Biochemist: The target is a diiron oxygenase from Gandjariella thermophila, or possibly one domain of it: MPNDKRLPEGIRETVADHADDETKHHAYFSTLLRYLWPAMTRQEQELAGPYIPRLIFAFLEPDYPSIALGLTAAGLNPEEVEQVMTETYTHEIVVEDVRRGAAPTLQYFVEAGALEHNATHEAFQEAGLIP

The starting minibinder is: FEALLKAFREALRRLKRLARREGNFGFVGFANFQIALLDLFEYVGRHNPDFPDRQRPLFEDIFRRFASGLREFRRSQ

Structural biologist: All structures and binding effects here are computed estimates, untested by experiment.

Biochemist: The first variant combines N24D, L37I, Q55Y and I62K. Binder Leu37 and Ile62 rest on target Leu55 and Leu32, respectively; Asn24 grazes target Ala19 and Asp20, and Gln55 grazes target Leu36 and Ala39. True or false: these edits favor binding.

Structural biologist: False; predicted binding weakens, with no reliable pose. Lysine may suit a hydrophobic contact poorly, but no edit is isolated. We keep the starting design.

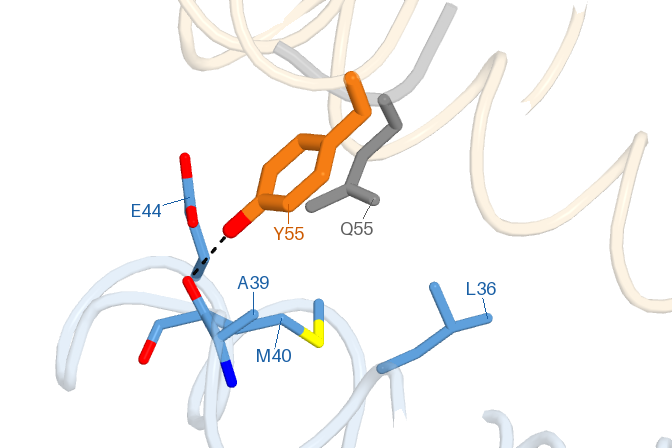
Q55Y near target Leu36, Ala39, Met40 and Glu44, with the old side chain gray, the new orange and target residues blue. Here and below, any dashes link polar atoms that lie close in one sampled model; the discussion ignores those that don't recur across predictions.

Biochemist: Does making those same binder positions 55 and 62 aromatic, with Q55F and I62W, cost us anything?

Structural biologist: No, predicted binding roughly holds. Phe55 lies against target Leu36 and Ala39, and Trp62 against target Leu32. The binder shifts, losing contacts with target Met40 and Leu32 elsewhere, so gains may offset losses. Neither edit stays.

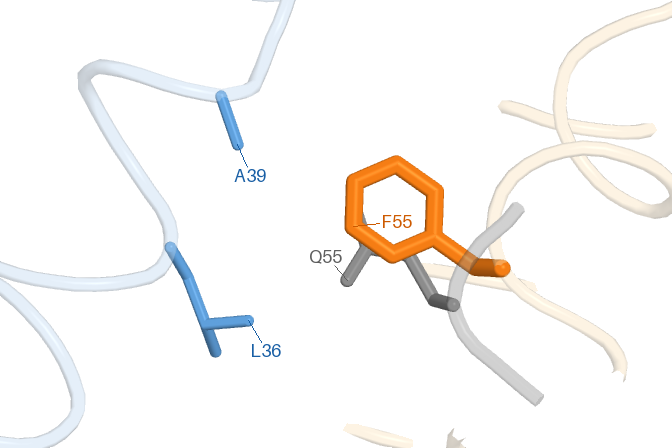
Q55F with target Leu36 and Ala39.

Biochemist: Binder Leu40, in helix 2, nestles against target Ala48 and Tyr51. Does L40R loosen the hold?

Structural biologist: Yes, the predicted hold is far weaker, and no convincing pose emerges. Burying a long, charged side chain there is probably costly.

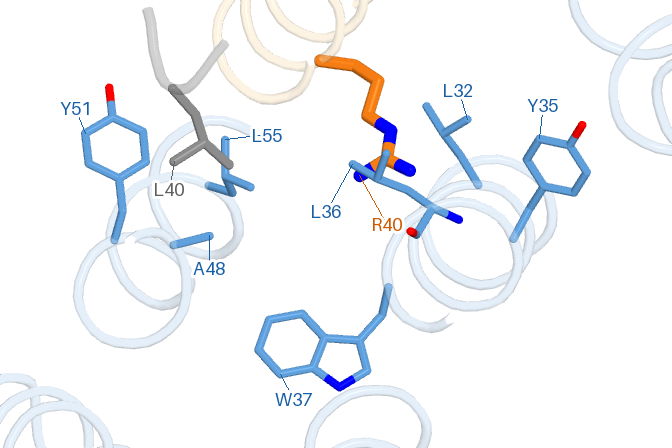
L40R overlaid on the earlier pose, near target Ala48, Tyr51 and Leu55.

Biochemist: Next are V44L and G69E. Binder Val44 touches target Glu44, while Gly69, in helix 3, has no lasting contact. Up, down or flat?

Structural biologist: Up in the prediction, making this the best design so far. Leu44 additionally reaches target Leu47, and Glu69 hydrogen-bonds to target His25. Either could outweigh the contacts with target Met40 and Leu32 lost as the binder shifts.

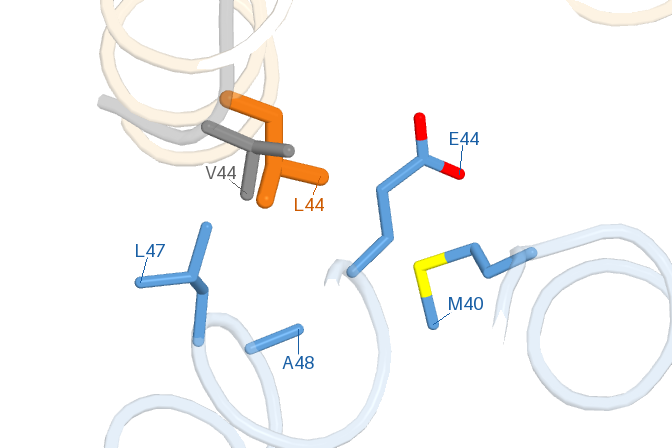
V44L with target Met40, Glu44, Leu47 and Ala48.

Biochemist: Binder Arg65 now leans on target Tyr28, and Glu72 forms a salt bridge with target Lys24 while near target Asp21. True or false: reversing their charges, with R65E and E72K, favors binding.

Structural biologist: False; predicted binding is about unchanged. Glu65 only brushes target Arg12, and Lys72 finds no stable partner. Relieving repulsion from Asp21 may compensate for the lost contacts. Neither edit is kept.

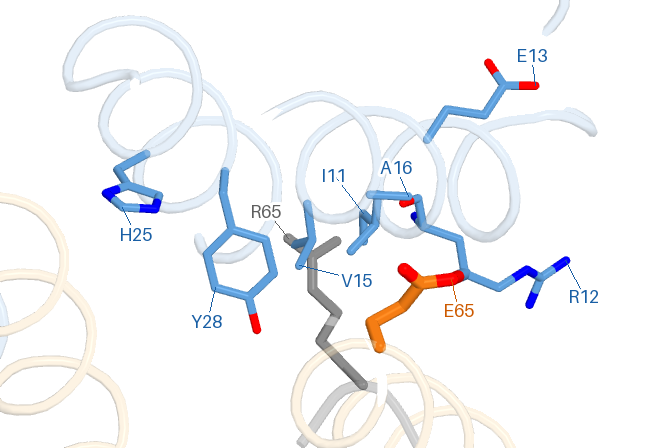
R65E near target Arg12, His25 and Tyr28.

Biochemist: Binder Phe33, in helix 2, sits among target Tyr28, Phe29, Leu32, Leu33, Leu55 and Phe59. Is there a cost to F33R?

Structural biologist: Yes, predicted binding drops. In a shifted pose, Arg33 hydrogen-bonds to target His25 and pairs with target Asp63, which loses its salt bridge to binder Arg20. These polar contacts apparently cannot replace a ring filling the hydrophobic pocket.

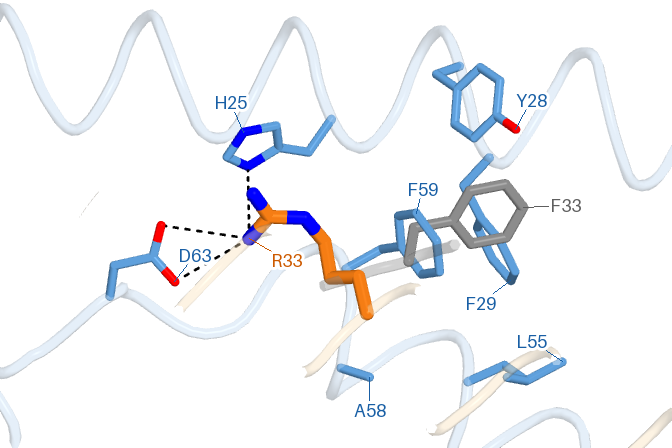
F33R with target His25, Phe59 and Asp63.

Biochemist: Take F33W in that pocket, plus V28N, where binder Val28 rests against target Asp63. Is the hold reduced?

Structural biologist: Yes, the modeled hold weakens. Asn28 hydrogen-bonds to target Asp63 and Ser66. Trp33 gains target Ala58 but loses Leu33 and Leu55, and the binder's hydrogen bonds from Gly26 to target His25 and Gln34 to target Tyr28 disappear. Tryptophan may fit less well, though either edit could be responsible.

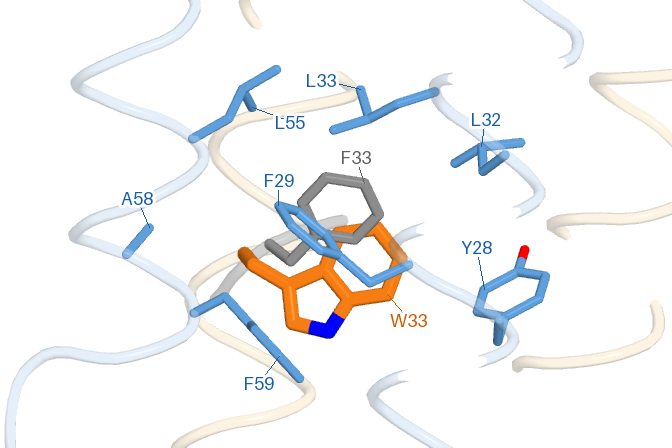
F33W with target Tyr28, Phe29, Leu32, Ala58 and Phe59.

Biochemist: Back to binder Leu40, against target Ala48 and Tyr51. After L40Y, up, down or flat?

Structural biologist: Sharply down in the prediction, without a dependable pose. Taken with arginine, this suggests a snug site that rejects larger, more polar side chains.

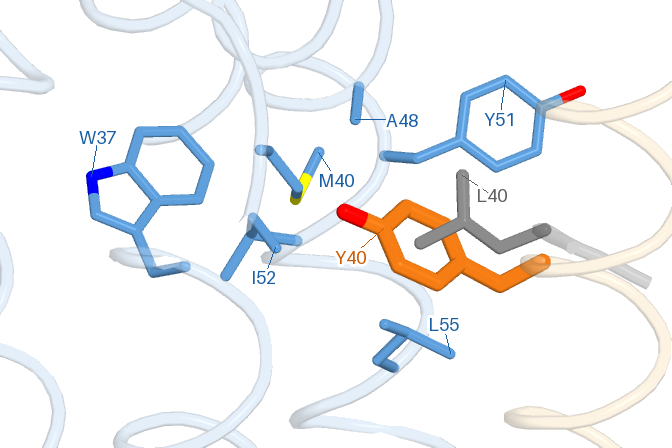
L40Y near target Ala48, Tyr51, Ile52 and Leu55.

Biochemist: Binder Val28 contacts target Asp63, and Asp61 skims target Tyr35. True or false: V28E with D61K favors binding.

Structural biologist: False; the pair is predicted to disfavor it. Glu28 hydrogen-bonds to target Ser66 but brings negative charge beside Asp63, a plausible penalty. Lys61 has no consistent contact, and binder Arg20 leaves target Pro65.

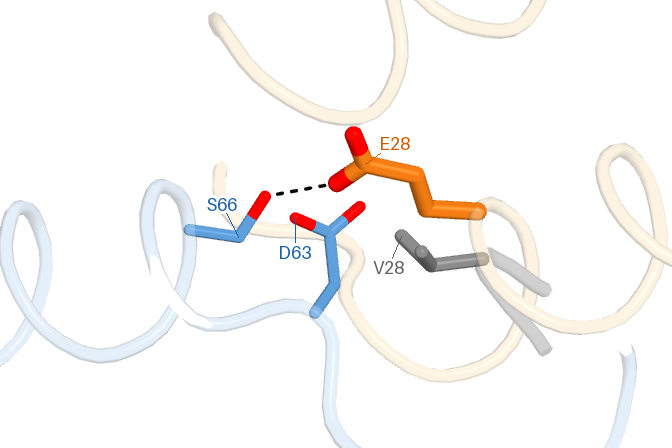
V28E with target Asp63 and Ser66.

Biochemist: Binder Phe25 lies on target Ser66, while Pro57, in helix 3, has no regular partner. Do F25N and P57G cost anything?

Structural biologist: No, predicted binding improves, and this becomes the best design so far. Asn25 just grazes target His18 and Ser66, Gly57 stays clear, and binder Asn32 gains a hydrogen bond to target Asp63. Removing the ring or the proline may let the helices settle better.

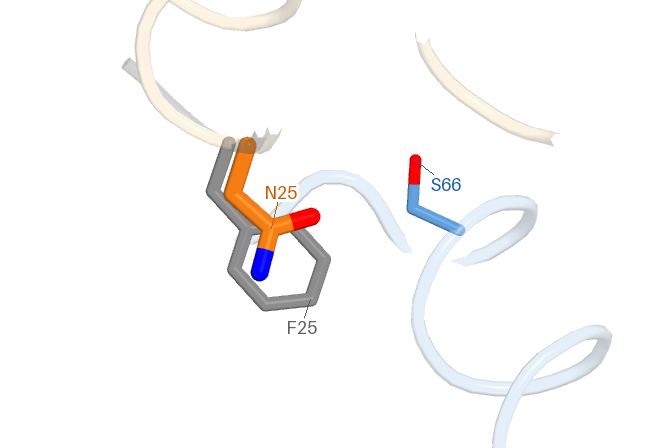
F25N with target Ser66.

Biochemist: Binder Leu58, in helix 3, currently meets target Tyr35. Does L58F weaken the grip?

Structural biologist: Yes, the computed grip weakens, although Phe58 spans target Leu32, Tyr35 and Leu36. The contacts don't explain that result. Leucine stays.

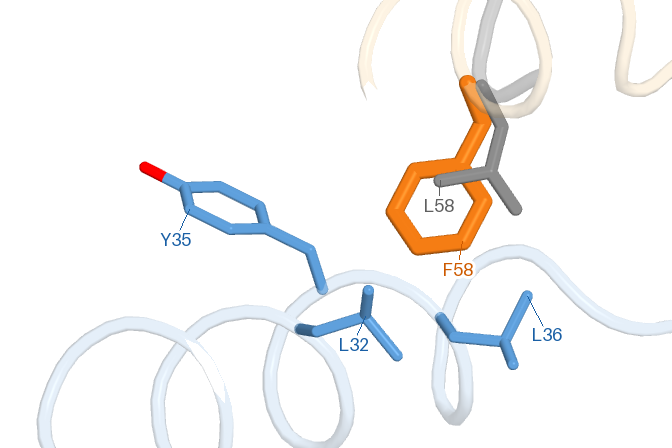
L58F with target Leu32, Tyr35 and Leu36.

Biochemist: Binder Gly29, in helix 2, lightly touches target Ala58 and Phe59. Which way does G29S move binding?

Structural biologist: Up, by prediction, so it joins the best design so far. Ser29 fits against target Phe59, probably filling a small gap; serine may also steady the helix relative to glycine.

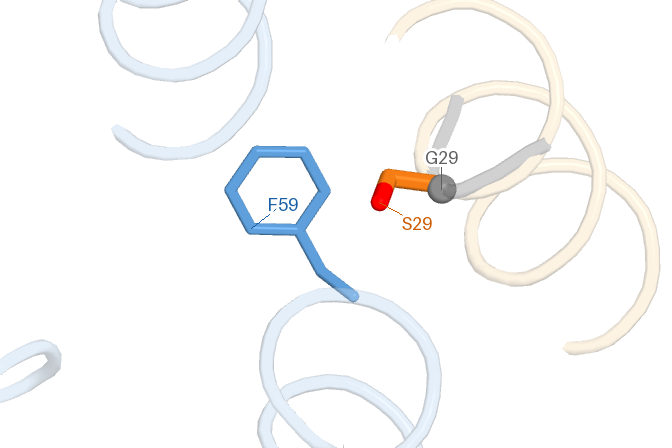
G29S with target Phe59.

Biochemist: Binder Arg54, in helix 3, forms a salt bridge with target Glu44. True or false: R54A favors binding.

Structural biologist: False; predicted binding falls steeply, and the pose becomes uncertain. Alanine cannot pair with Glu44, suggesting that the bridge anchors this end of the interface.

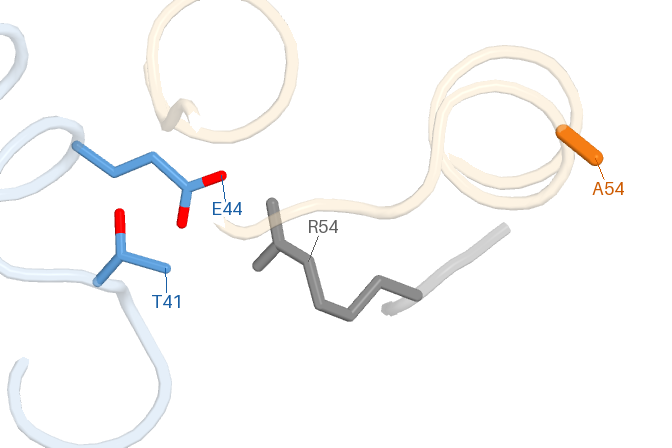
R54A overlaid on the earlier pose, near target Thr41 and Glu44.

Biochemist: Binder Asp61 now has no persistent contact, and Arg65 lies against target Tyr28. Do we pay for D61A with R65I?

Structural biologist: Yes, heavily, in the prediction, and no trustworthy pose remains. The earlier contacts offer little explanation, and the edits' effects can't be separated.

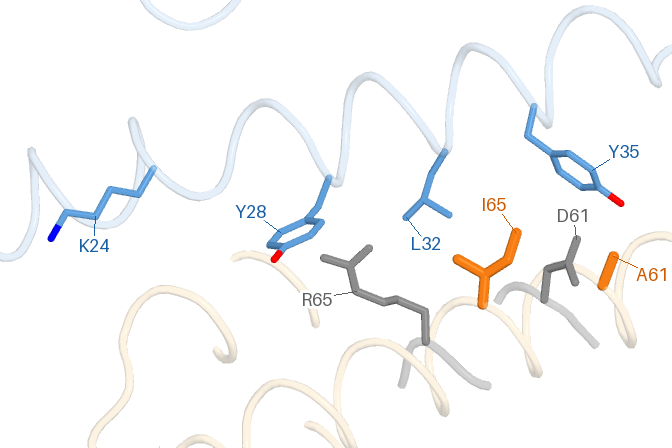
R65I and D61A near target Lys24, Tyr28, Leu32 and Tyr35.

Biochemist: Now K16Q, Q55M, L58F and R65I. Binder Lys16, in helix 1, has no settled contact; Gln55 hydrogen-bonds to the backbone of target Ala39; Leu58 and Arg65 touch target Tyr35 and Tyr28, respectively. Does the hold suffer?

Structural biologist: No, it is predicted to be firmer, giving a new best design so far. Gln16 remains unengaged. Met55 meets target Ala39, Phe58 covers target Leu32, Tyr35 and Leu36, and Ile65 rests on target Tyr28. In helix 2, Ser29 gains a hydrogen bond to target Phe59's backbone, while Phe27 and Gln34 settle against target His25 and Tyr28. A more continuous hydrophobic face may help, but L58F alone and R65I with D61A fared worse, so context seems to matter.

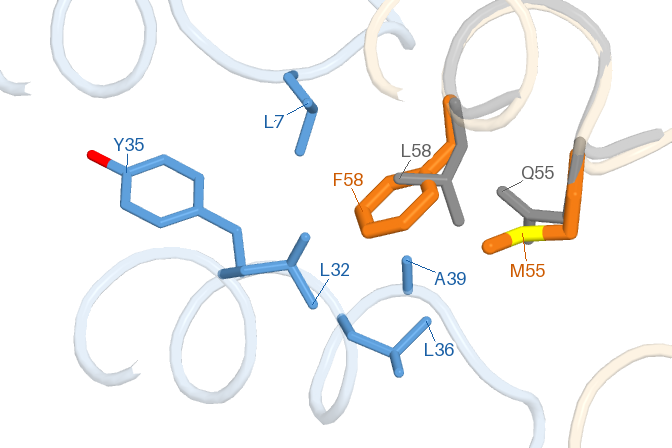
L58F and Q55M, with the old binder overlaid on the new pose, near target Leu32, Tyr35, Leu36 and Ala39.

Biochemist: Consider F27E, F30L, R54M and I65D. Binder Phe27 and Phe30 touch target His25, Phe30 and Ile65 touch target Tyr28, and Arg54 pairs with target Glu44. Up, down or flat?

Structural biologist: Far down in the prediction, with no credible pose. Losing Arg54 could suffice, judging by R54A, though replacing hydrophobic contacts with acids may contribute.

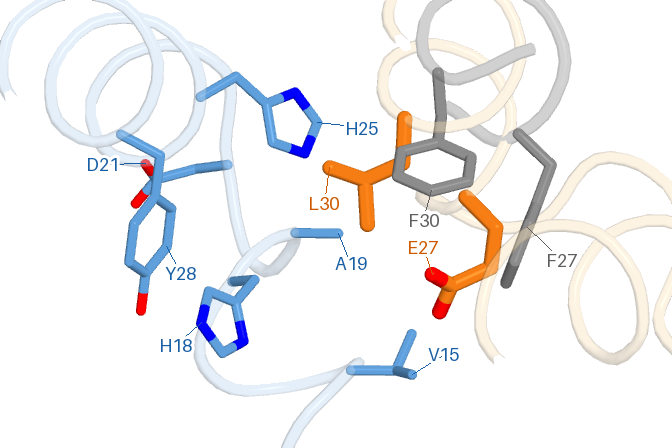
F30L and F27E near target Asp21, His25 and Tyr28.

Biochemist: Take R21L, A36K, I65V and E69D. Binder Arg21 has no steady partner, Ala36's backbone hydrogen-bonds to target Tyr51, Ile65 touches target Tyr28, and Glu69 engages target Lys24 and His25. True or false: this set favors binding.

Structural biologist: False; predicted binding is much weaker. Leu21 brushes target Leu69, Lys36 keeps its backbone bond and reaches target Ala58, and Val65 stays on Tyr28. Asp69 retains His25 but loses the Lys24 salt bridge. The binder's Phe27 contact and its Ser29 and Gln34 hydrogen bonds also go. Lysine may crowd helix 2, or aspartate may be too short.

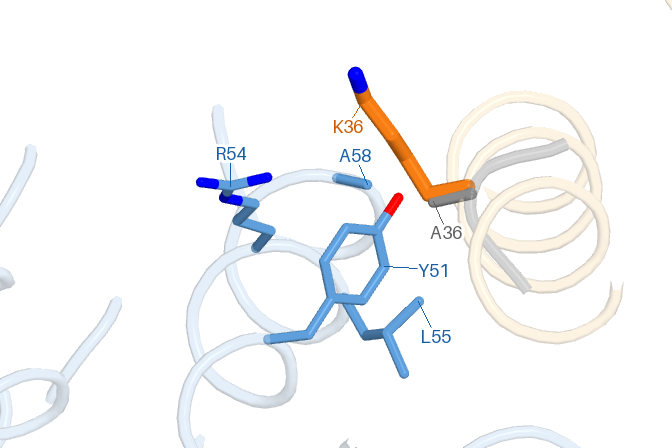
A36K with target Tyr51, Leu55 and Ala58.

Biochemist: Which design is best overall?

Structural biologist: The one carrying K16Q, F25N, G29S, V44L, Q55M, P57G, L58F, R65I and G69E, predicted to bind far better than the start: FEALLKAFREALRRLQRLARREGNNGFVSFANFQIALLDLFEYLGRHNPDFPDRMRGFFEDIFRIFASELREFRRSQ

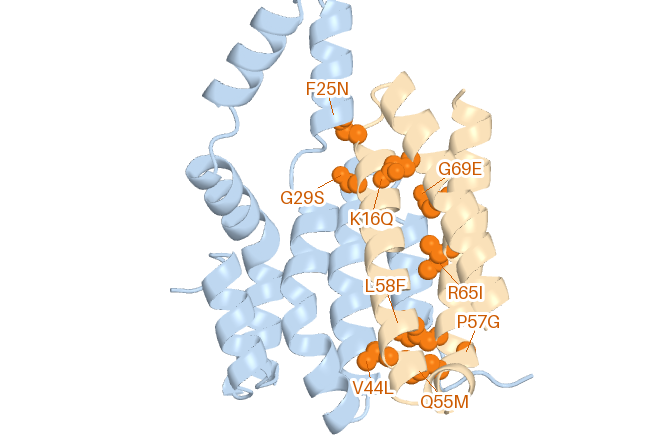
The final complex, with the target pale blue, the binder pale orange and changed side chains as orange spheres.

Biochemist: What does this target want from a binder?

Structural biologist: The predictions favor a closely fitted hydrophobic center on binder helix 2: phenylalanine at 33 in the pocket around target Phe29 and Phe59, leucine at 40 against target Ala48 and Tyr51, and a small serine at 29. Binder Leu44, Met55, Phe58 and Ile65 extend that surface, though they helped only alongside other edits.

Around it, they favor binder Arg54 pairing with target Glu44. The best model also has binder Glu69 reaching target Lys24 and His25, and binder Arg20 and Asn32 meeting target Asp63.

They disfavor arginine at binder position 33, arginine or tyrosine at 40, removal of Arg54 and, less certainly, an acid at 28 beside target Asp63. Extra contacts alone do not ensure better predicted binding.